The binder covers a largely helical face of a copper-translocating P-type ATPase from Spongiibacteraceae. One helix presents two arginines, then gives way to an acidic patch that runs into the following loop.

The target sequence, which may be one domain of the protein, is: MSASKRNTPSSVHNKTTLQLTILGMNCGACVGRITRALNELDGIDGVEINLAAKTADIIVNDADIDSDTIIAAIAEAGYQASPIALANHE

The binder is an antibody Fv, and its starting sequence is: VH: QVQLQQWGAGLLKPSETLSLTCAVYGGSLDNAFWSWIRQPPGKGLEWIGEIDQNGFTKYNPSLKSRVTMSVDTSKNQFSLKVSSVTAADTAVYFCARLDVTETALDVWGKGTTVTVSS VL: QSVLTQPPSASGTPGQRVSISCSGSSSNIGSASVWWYQQLPGTAPKLLIFRNKNRPSGVPDRFSGSKSGTSASLAISGLRSEDEADYYCAARDSSLKAVVFGTGTKVTVL

Computed backbone of the complex, before any changes:
Amino acid sequence: MSASKRNTPSSVHNKTTLQLTILGMNCGACVGRITRALNELDGIDGVEINLAAKTADIIVNDADIDSDTIIAAIAEAGYQASPIALANHE
Amino acid sequence: QVQLQQWGAGLLKPSETLSLTCAVYGGSLDNAFWSWIRQPPGKGLEWIGEIDQNGFTKYNPSLKSRVTMSVDTSKNQFSLKVSSVTAADTAVYFCARLDVTETALDVWGKGTTVTVSS
Amino acid sequence: QSVLTQPPSASGTPGQRVSISCSGSSSNIGSASVWWYQQLPGTAPKLLIFRNKNRPSGVPDRFSGSKSGTSASLAISGLRSEDEADYYCAARDSSLKAVVFGTGTKVTVL
Repeated sequence: MSASKRNTPSSVHNKTTLQLTILGMNCGACVGRITRALNELDGIDGVEINLAAKTADIIVNDADIDSDTIIAAIAEAGYQASPIALANHE
Repeated sequence: QVQLQQWGAGLLKPSETLSLTCAVYGGSLDNAFWSWIRQPPGKGLEWIGEIDQNGFTKYNPSLKSRVTMSVDTSKNQFSLKVSSVTAADTAVYFCARLDVTETALDVWGKGTTVTVSS
Repeated sequence: QSVLTQPPSASGTPGQRVSISCSGSSSNIGSASVWWYQQLPGTAPKLLIFRNKNRPSGVPDRFSGSKSGTSASLAISGLRSEDEADYYCAARDSSLKAVVFGTGTKVTVL
């Protein structure tokens, strides 16, 4: 629907930000494992992991990669991800 | 900026255990996977495995039964053991860093020549 | 144990363009990023290309990478004598659960 009042990717036409909650991410090594798993995929332009909040912000190219592919890559790395709403309370 | 120094015994007899160590200078073990790669004389590169700072490992399945990697965070080092060596394990062994952002082996040690006598 | 196939050799004269192919499968190049390494005689490999087409700082722009489907390519334009080396592609393979390297290509500058 409409973007939340915040971190919308409106400045880049072909890029969006996917926001996820990640279960099982309890340490700094977890951040590295997830970051590597995502950066190995085609279509990922950036990855920002917040260990304290248990969240990830992922900049994707709109053309070819969807959230299911990203969630599956995180699952293969040993973690469980769920999309979060684009609301500004995040 | 990150530099790797590696050492270990270079001459082994069949059935012995190969043991190599790699020290990391100019950076921490974080946000990377620490890898071993080998190259038999005149041959290509073979990935052996990787370890992160908490000891999480992945090994080449063709070698997994004989390979153990470890990490010592207090010394900023990681190590490789290959048990039951044969002449087929003769190679130059490299340690390397896999940076999680580039997802590539971007810093390499100079290599250690390991010869297993026939 | 390489599942990535490269031509064993390639050659050119100074100033020419040389391309090196790397043929893989859907379990590696078809789904994962490709790396390229240069290995000068007697030295450790050096990263040339990461994530299919990106150059690390210090790698000249005459080196370029690309991929299409299950194949990747490294191009060296403006070939120079110092480019005489072995070149390897690499990728993670999801079926083997390992990093796999290509068979290697020796580039000769004539």

The structures and outcomes described here come from a structural model, so they are plausible predictions that no measurement has verified. Numbering is sequential along each chain rather than by an antibody scheme. Each variant is compared with the parent sequence, meaning the best design up to that point.

Q: Heavy-chain Val100, in CDR-H3, rests against target Gly32, Thr35 and Arg36, and its backbone hydrogen-bonds to Asn39. What is the expected affinity change for the V100Y variant?

A: A decrease, so the parent sequence stays. Tyrosine touches the same three helix residues but loses the bond to target Asn39. A large ring probably fits less well than valine this close to the helix.

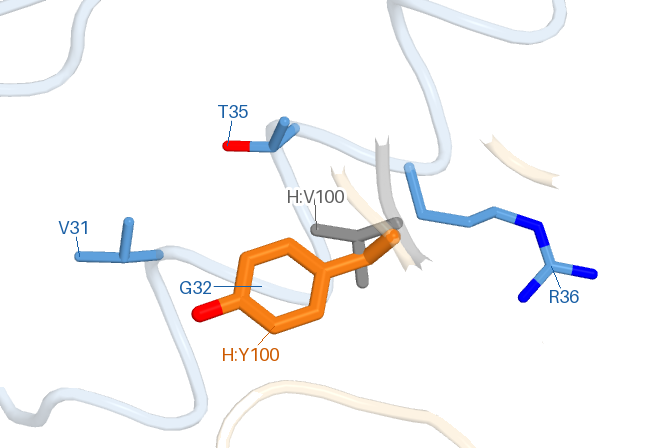
Heavy-chain V100Y, with the old side chain gray, the new one orange, and target Val31, Gly32, Thr35 and Arg36 blue. The close-ups each come from a single predicted structure, whose polar contacts are dashed; only those that persist from model to model count as bonds in the text.

Q: Heavy-chain Asn54, in CDR-H2, touches target Ala29. Predict the consequence of N54S for target engagement.

A: Probably stronger engagement, and N54S is carried forward. Serine trades that contact for a hydrogen bond to target Arg33. Its short side chain appears to place an oxygen where the arginine can donate to it.

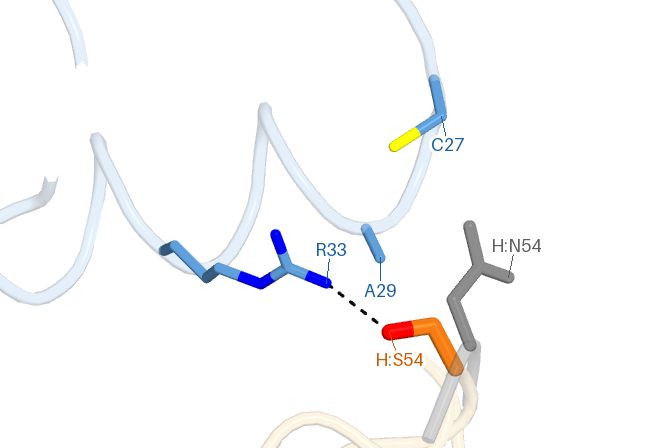
Heavy-chain N54S beside target Cys27, Ala29 and Arg33.

Q: Heavy-chain Gln53 touches target Ala29, heavy-chain Thr103 lies against target Arg36, Asn39 and Glu40, and light-chain Ser33 hydrogen-bonds to that glutamate's backbone. Does heavy-chain Q53L/T103L with light-chain S33D impair predicted binding?

A: Yes, modelled binding is impaired, and none is kept. Both leucines preserve the old contacts, but the aspartate sits near target Asp42, and light-chain hydrogen bonds to target Asp42 and Ile44 disappear. Charge repulsion is a plausible cause, though it is not isolated.

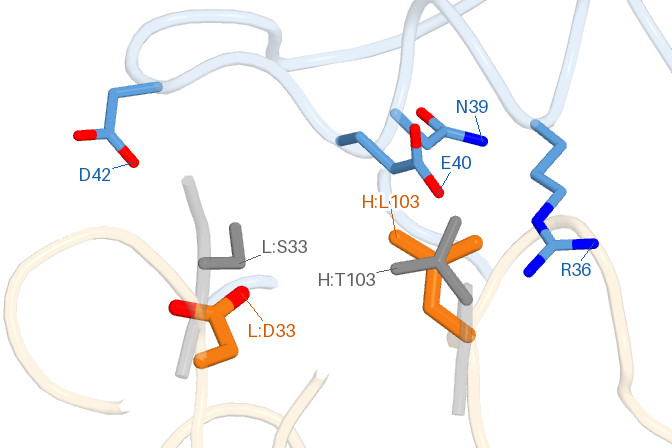
Heavy-chain T103L and light-chain S33D with target Arg36, Asn39, Glu40 and Asp42.

Q: Heavy-chain Phe56 leans on target Arg33, heavy-chain Val100 sits against the helix, and light-chain Arg51 hydrogen-bonds to the backbone of target Asn39 and Ile44. Characterise the binding outcome of heavy-chain F56P/V100M with light-chain R51D.

A: Severely impaired binding is predicted, and the parent sequence stands. The model cannot place this variant reliably, so contacts offer no explanation. In principle, proline could distort CDR-H2, and aspartate cannot donate arginine's hydrogen bonds.

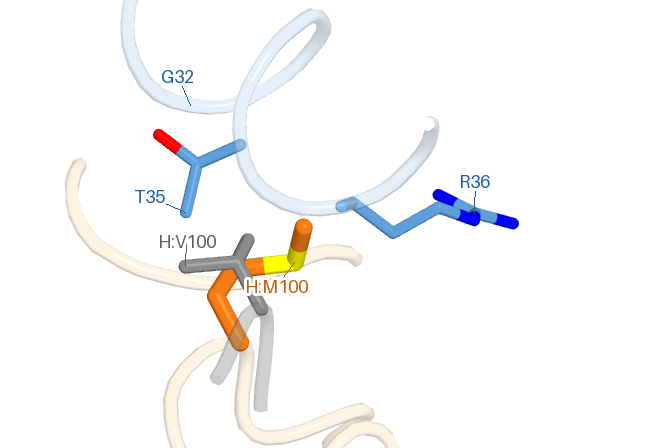
Heavy-chain V100M laid onto the parent's pose, with target Gly32, Thr35 and Arg36.

Q: Heavy-chain Ser54 bonds to target Arg33, and heavy-chain Val100 meets the helix. Light-chain Arg92 forms a salt bridge with target Glu40 while lying near target Arg36. What is the expected affinity change for heavy-chain S54Y/V100W with light-chain R92D?

A: A large decrease, so all three are dropped. The binder shifts, with tyrosine on target Gly28 and Ala29 and tryptophan reaching target Val31. Target Arg33 loses its serine partner and its salt bridge with heavy-chain Asp52. The new aspartate pairs with target Arg36 but faces the like charge of Glu40. Added bulk and reversed charge may both contribute.

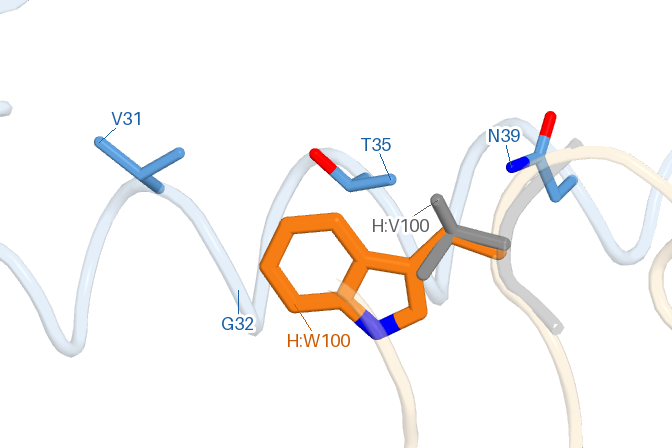
Heavy-chain V100W with target Val31, Gly32, Thr35 and Asn39, the old binder laid onto the new pose.

Q: Heavy-chain Ser54 hydrogen-bonds to target Arg33, while heavy-chain Thr101 only grazes target Asn39. Predict the consequence of S54T/T101I for target engagement.

A: Probably weaker engagement, and neither is retained. The new threonine keeps the bond to target Arg33, and the isoleucine backbone gains one to target Asn39. These contacts do not explain the decline.

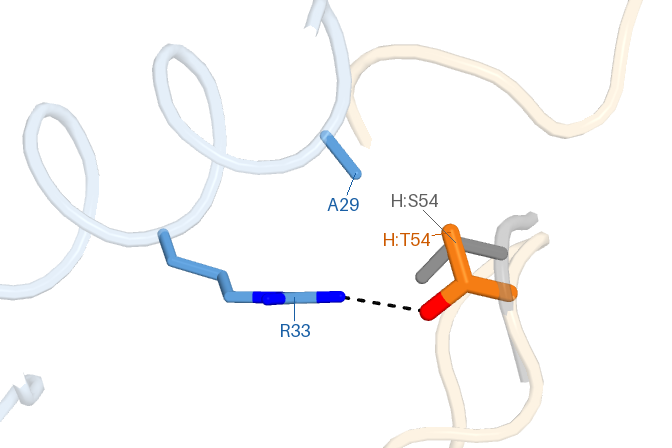
Heavy-chain S54T beside target Ala29 and Arg33.

Q: Heavy-chain Glu50, in CDR-H2, forms a salt bridge with target Arg36. Does E50T impair predicted binding?

A: Yes, modelled binding is greatly impaired, so glutamate stays. No dependable pose emerges. Threonine is shorter and uncharged, and the likely cost is leaving target Arg36 without a countercharge near the positive heavy-chain Lys58 and light-chain Arg92.

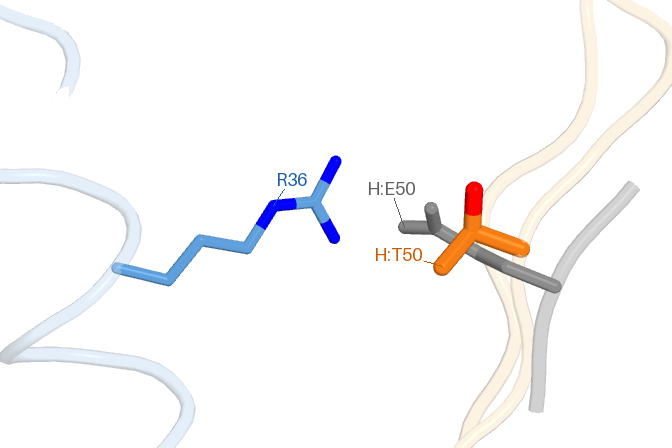
Heavy-chain E50T with target Arg36.

Q: Heavy-chain Gln53 contacts target Ala29, and heavy-chain Thr101 hardly reaches target Asn39. Characterise the binding outcome of Q53G/T101G.

A: Impaired binding is predicted, and the pair is set aside. The first glycine has no stable target contact, while the second remains marginal. Two glycines may also loosen their loops, making the bound shape costlier to adopt.

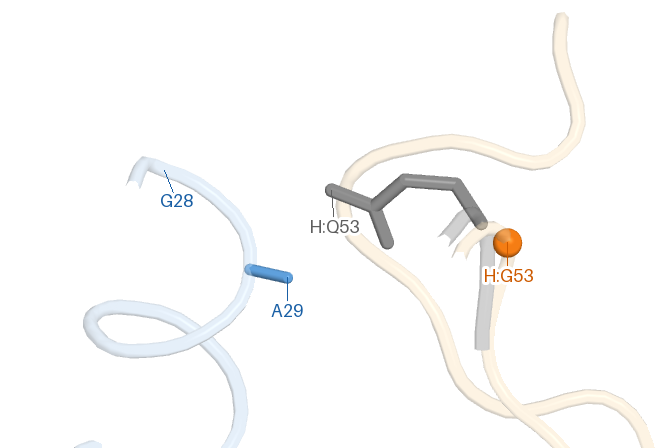
Heavy-chain Q53G beside target Gly28 and Ala29.

Q: Light-chain Ser31 and Ala32, in CDR-L1, make no lasting contact with the target. What is the expected affinity change for the S31Y/A32K variant?

A: An increase, and both join the parent sequence. Tyrosine lies against target Leu41 and Thr69 and makes a backbone-to-backbone hydrogen bond with Asp42. Lysine forms a salt bridge with target Glu40. Extra packing and a complementary charge probably help, though their shares cannot be separated.

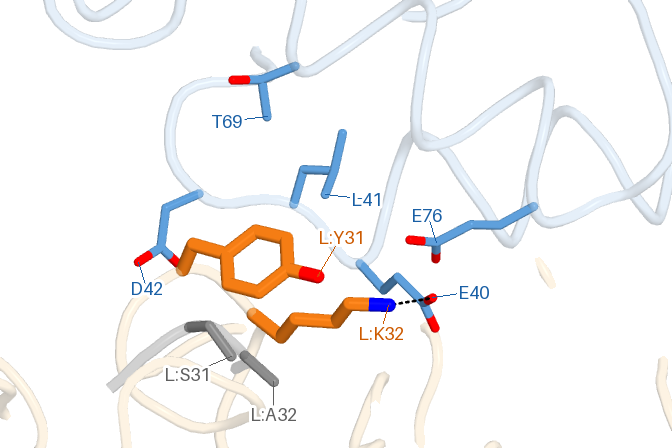
Light-chain S31Y/A32K with target Glu40, Leu41, Asp42, Thr69 and Glu76.

Q: Light-chain Lys32 now touches target Glu40 and pairs with its charge. Predict the consequence of K32E for target engagement.

A: Probably much weaker engagement, so lysine remains. The salt bridge gives way to two neighbouring acids, and the flanking light-chain residues lose packing against target Glu40 and Leu41. This single replacement suggests that the acidic patch strongly disfavors a negative charge here.

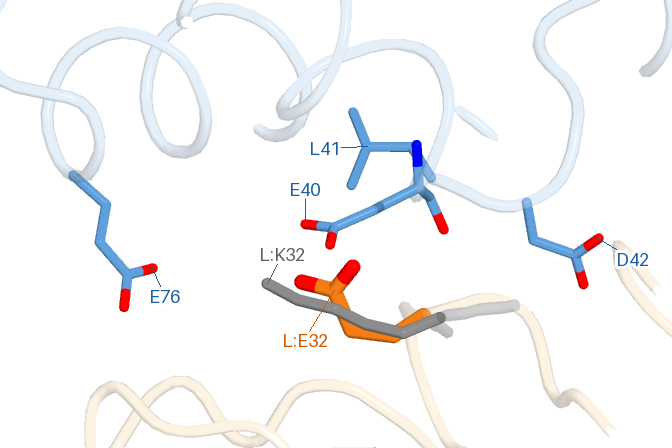
Light-chain K32E with target Glu40, Leu41, Asp42 and Glu76.

Q: Heavy-chain Thr103 contacts target Arg36, Asn39 and Glu40. Light-chain Tyr31 touches target Leu41 and Thr69, and light-chain Ser33 bonds to the backbone of target Glu40. Does heavy-chain T103P with light-chain Y31I/S33N impair predicted binding?

A: No, it improves modelled binding, and all three are carried forward. Proline keeps threonine's contacts, while isoleucine gives up tyrosine's packing but holds the backbone bond to target Asp42. The asparagine side chain hydrogen-bonds to the backbone of target Asn39 and Leu41. Elsewhere, heavy-chain Lys58 leaves target Arg36 for the backbone of Glu76, and the backbone bond to target Asn39 passes from heavy-chain Val100 to Thr101. A stiffer CDR-H3 and the amide's new bonds are plausible reasons, neither tested alone.

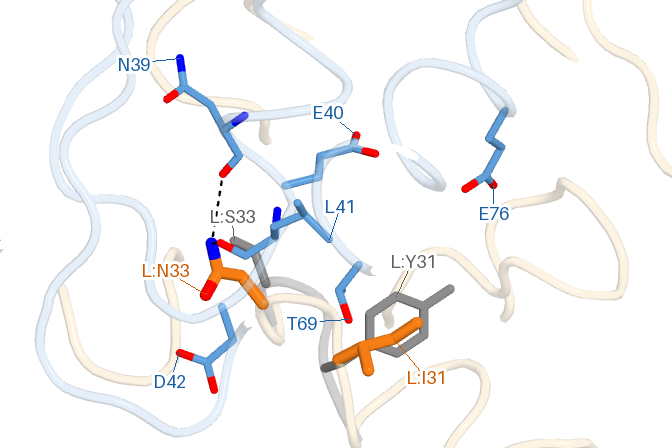
Light-chain Y31I/S33N with target Asn39, Glu40, Leu41, Asp42, Thr69 and Glu76.

Q: Heavy-chain Pro103 nestles against target Arg36, Asn39 and Glu40, and light-chain Ile31 shares a backbone hydrogen bond with target Asp42. Characterise the binding outcome of heavy-chain P103W with light-chain I31S.

A: Greatly impaired binding is expected, leaving the parent sequence in place. Both new residues keep those contacts, but heavy-chain Leu98 and Val100 come away from target Arg36. The bulky tryptophan may displace its neighbours, although the serine could also contribute.

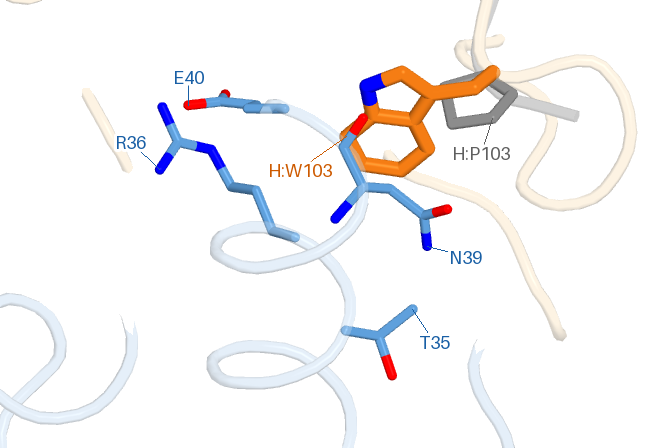
Heavy-chain P103W with target Thr35, Arg36, Asn39 and Glu40, the old binder laid onto the new pose.

Q: Heavy-chain Pro103 rests on the helix, light-chain Asn33 bonds to the target backbone from Asn39 to Leu41, and light-chain Lys97 just brushes target Glu76. What is the expected affinity change for heavy-chain P103G with light-chain N33K/K97S?

A: A decrease, and none is adopted. Neither glycine nor serine holds a target contact. The new lysine stretches along the target loop and bonds to the backbone of Asn39 and Ile44, while light-chain Arg51 loses its own bond to the latter. Lost CDR-H3 packing and rigidity may outweigh the lysine's contacts.

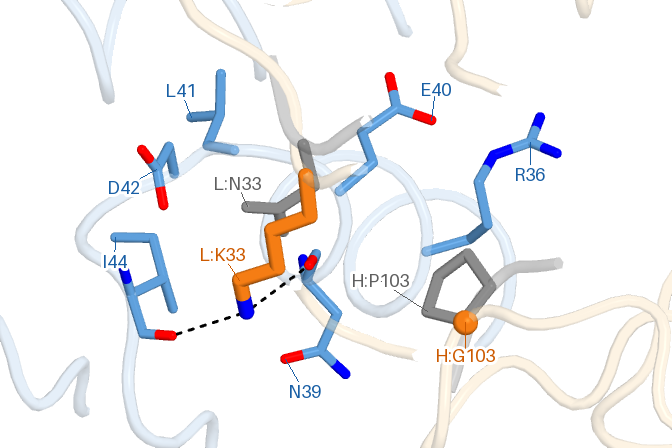
Light-chain N33K and heavy-chain P103G with target Arg36, Asn39, Glu40, Leu41, Asp42 and Ile44.

Q: Heavy-chain Leu98 and Pro103 both touch target Arg36, and the proline also meets target Asn39 and Glu40. Predict the consequence of L98D/P103S for target engagement.

A: Probably weaker engagement, so the parent sequence holds. Aspartate gains a salt bridge with target Arg36, and serine keeps proline's contacts. Since that arginine already pairs with heavy-chain Glu50, a second acid may not repay the loss of nonpolar packing and loop stiffness.

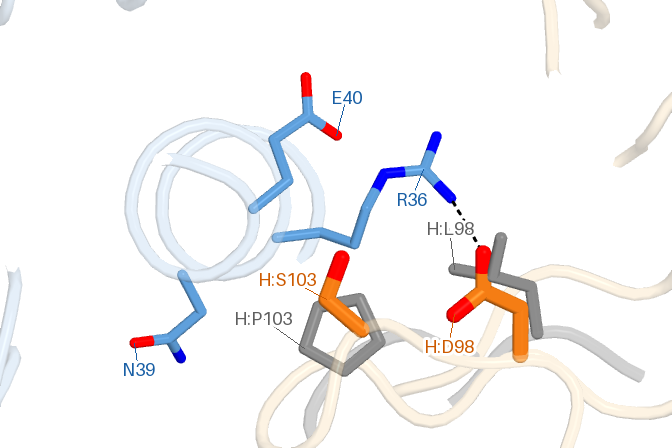
Heavy-chain L98D/P103S with target Arg36, Asn39 and Glu40.

Q: Heavy-chain Phe33 lies against target Arg33 and Arg36. Heavy-chain Phe56 touches the first arginine, and heavy-chain Glu50 pairs with the second. Does F33W/E50Q/F56M impair predicted binding?

A: Yes, computed binding falls sharply, and the variant is discarded. Tryptophan and methionine maintain the packing, but neutral glutamine scarcely contacts target Arg36. The missing salt bridge is the likeliest cause, in line with heavy-chain E50T, though the other replacements may add to the loss.

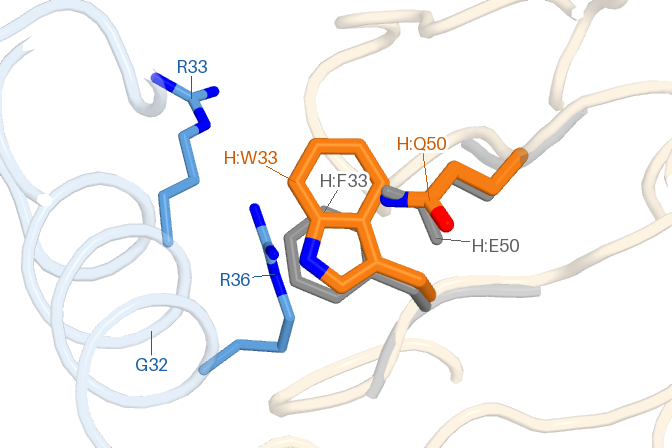
Heavy-chain F33W/E50Q with target Gly32, Arg33 and Arg36.

Q: The backbone of heavy-chain Thr101 bonds to target Asn39, and light-chain Asn33 bonds to the target backbone from Asn39 to Leu41. Characterise the binding outcome of heavy-chain T101L with light-chain N33R.

A: Essentially unchanged binding is predicted, and the parent sequence is kept. Those bonds persist, and the new arginine adds one to the backbone of target Ile44 as light-chain Arg51 loses its own. One donor seems simply to substitute for another.

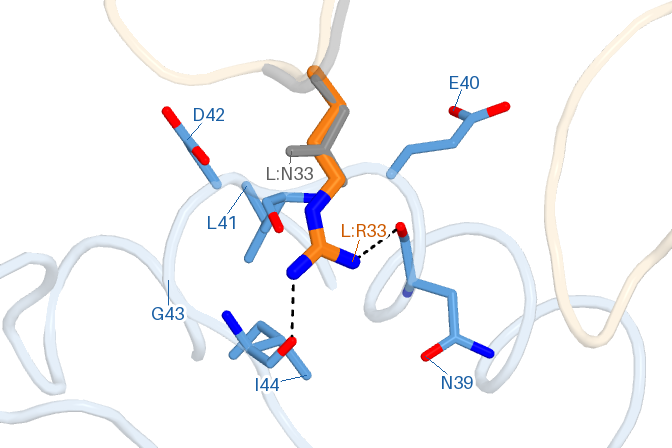
Light-chain N33R beside target Asn39 through Ile44.

Q: Heavy-chain Phe56 rests on target Arg33, and light-chain Asp93, in CDR-L3, makes only glancing contact with target Glu76. What is the expected affinity change for heavy-chain F56W with light-chain D93R?

A: None to speak of, and neither is carried forward. Tryptophan also lies against target Arg33, while the new arginine finds no consistent partner. Either aromatic ring apparently serves, and the reversed charge is probably too peripheral to matter much.

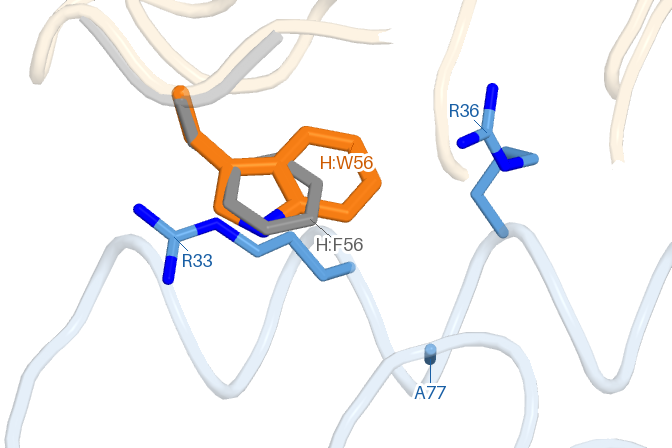
Heavy-chain F56W with target Arg33, Arg36 and Ala77.

The best design overall differs from the start by heavy-chain N54S/T103P and light-chain S31I/A32K/S33N. It is predicted to bind far better than the starting sequence, and its interface is modelled with confidence.

Its sequence is: VH: QVQLQQWGAGLLKPSETLSLTCAVYGGSLDNAFWSWIRQPPGKGLEWIGEIDQSGFTKYNPSLKSRVTMSVDTSKNQFSLKVSSVTAADTAVYFCARLDVTEPALDVWGKGTTVTVSS VL: QSVLTQPPSASGTPGQRVSISCSGSSSNIGIKNVWWYQQLPGTAPKLLIFRNKNRPSGVPDRFSGSKSGTSASLAISGLRSEDEADYYCAARDSSLKAVVFGTGTKVTVL

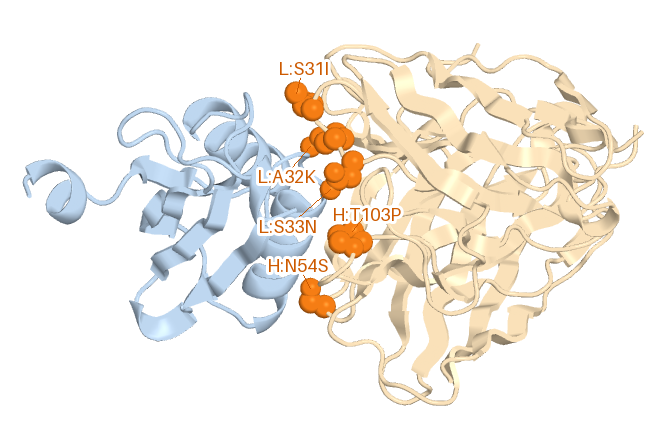
The whole final complex, with the target pale blue, the binder pale orange, and side chains that differ from the start as orange spheres.

Around the target's two arginines, the predictions favor acidic partners flanked by nonpolar side chains. Heavy-chain Glu50 pairing with target Arg36 has the clearest support, while heavy-chain Asp52 and a small Ser54 engage target Arg33. Aromatic rings at heavy-chain positions 33 and 56 lie against the arginines, and heavy-chain Leu98, Val100 and Pro103 fit along the helix.

At the acidic patch, they favor positive charges and hydrogen-bond donors. In the final model, light-chain Arg92 pairs with target Glu40, light-chain Lys67 with target Asp42, and light-chain Lys32 with target Glu76 instead of its earlier partner. Light-chain Asn33 and Arg51 bond to the exposed target backbone.

The predictions argue against neutralising heavy-chain Glu50, placing an acid at light-chain position 32, or putting a large ring at heavy-chain position 100. With less certainty, because those replacements come in combinations, they also disfavor acids at light-chain positions 33, 51 and 92, and tryptophan or glycine at heavy-chain position 103.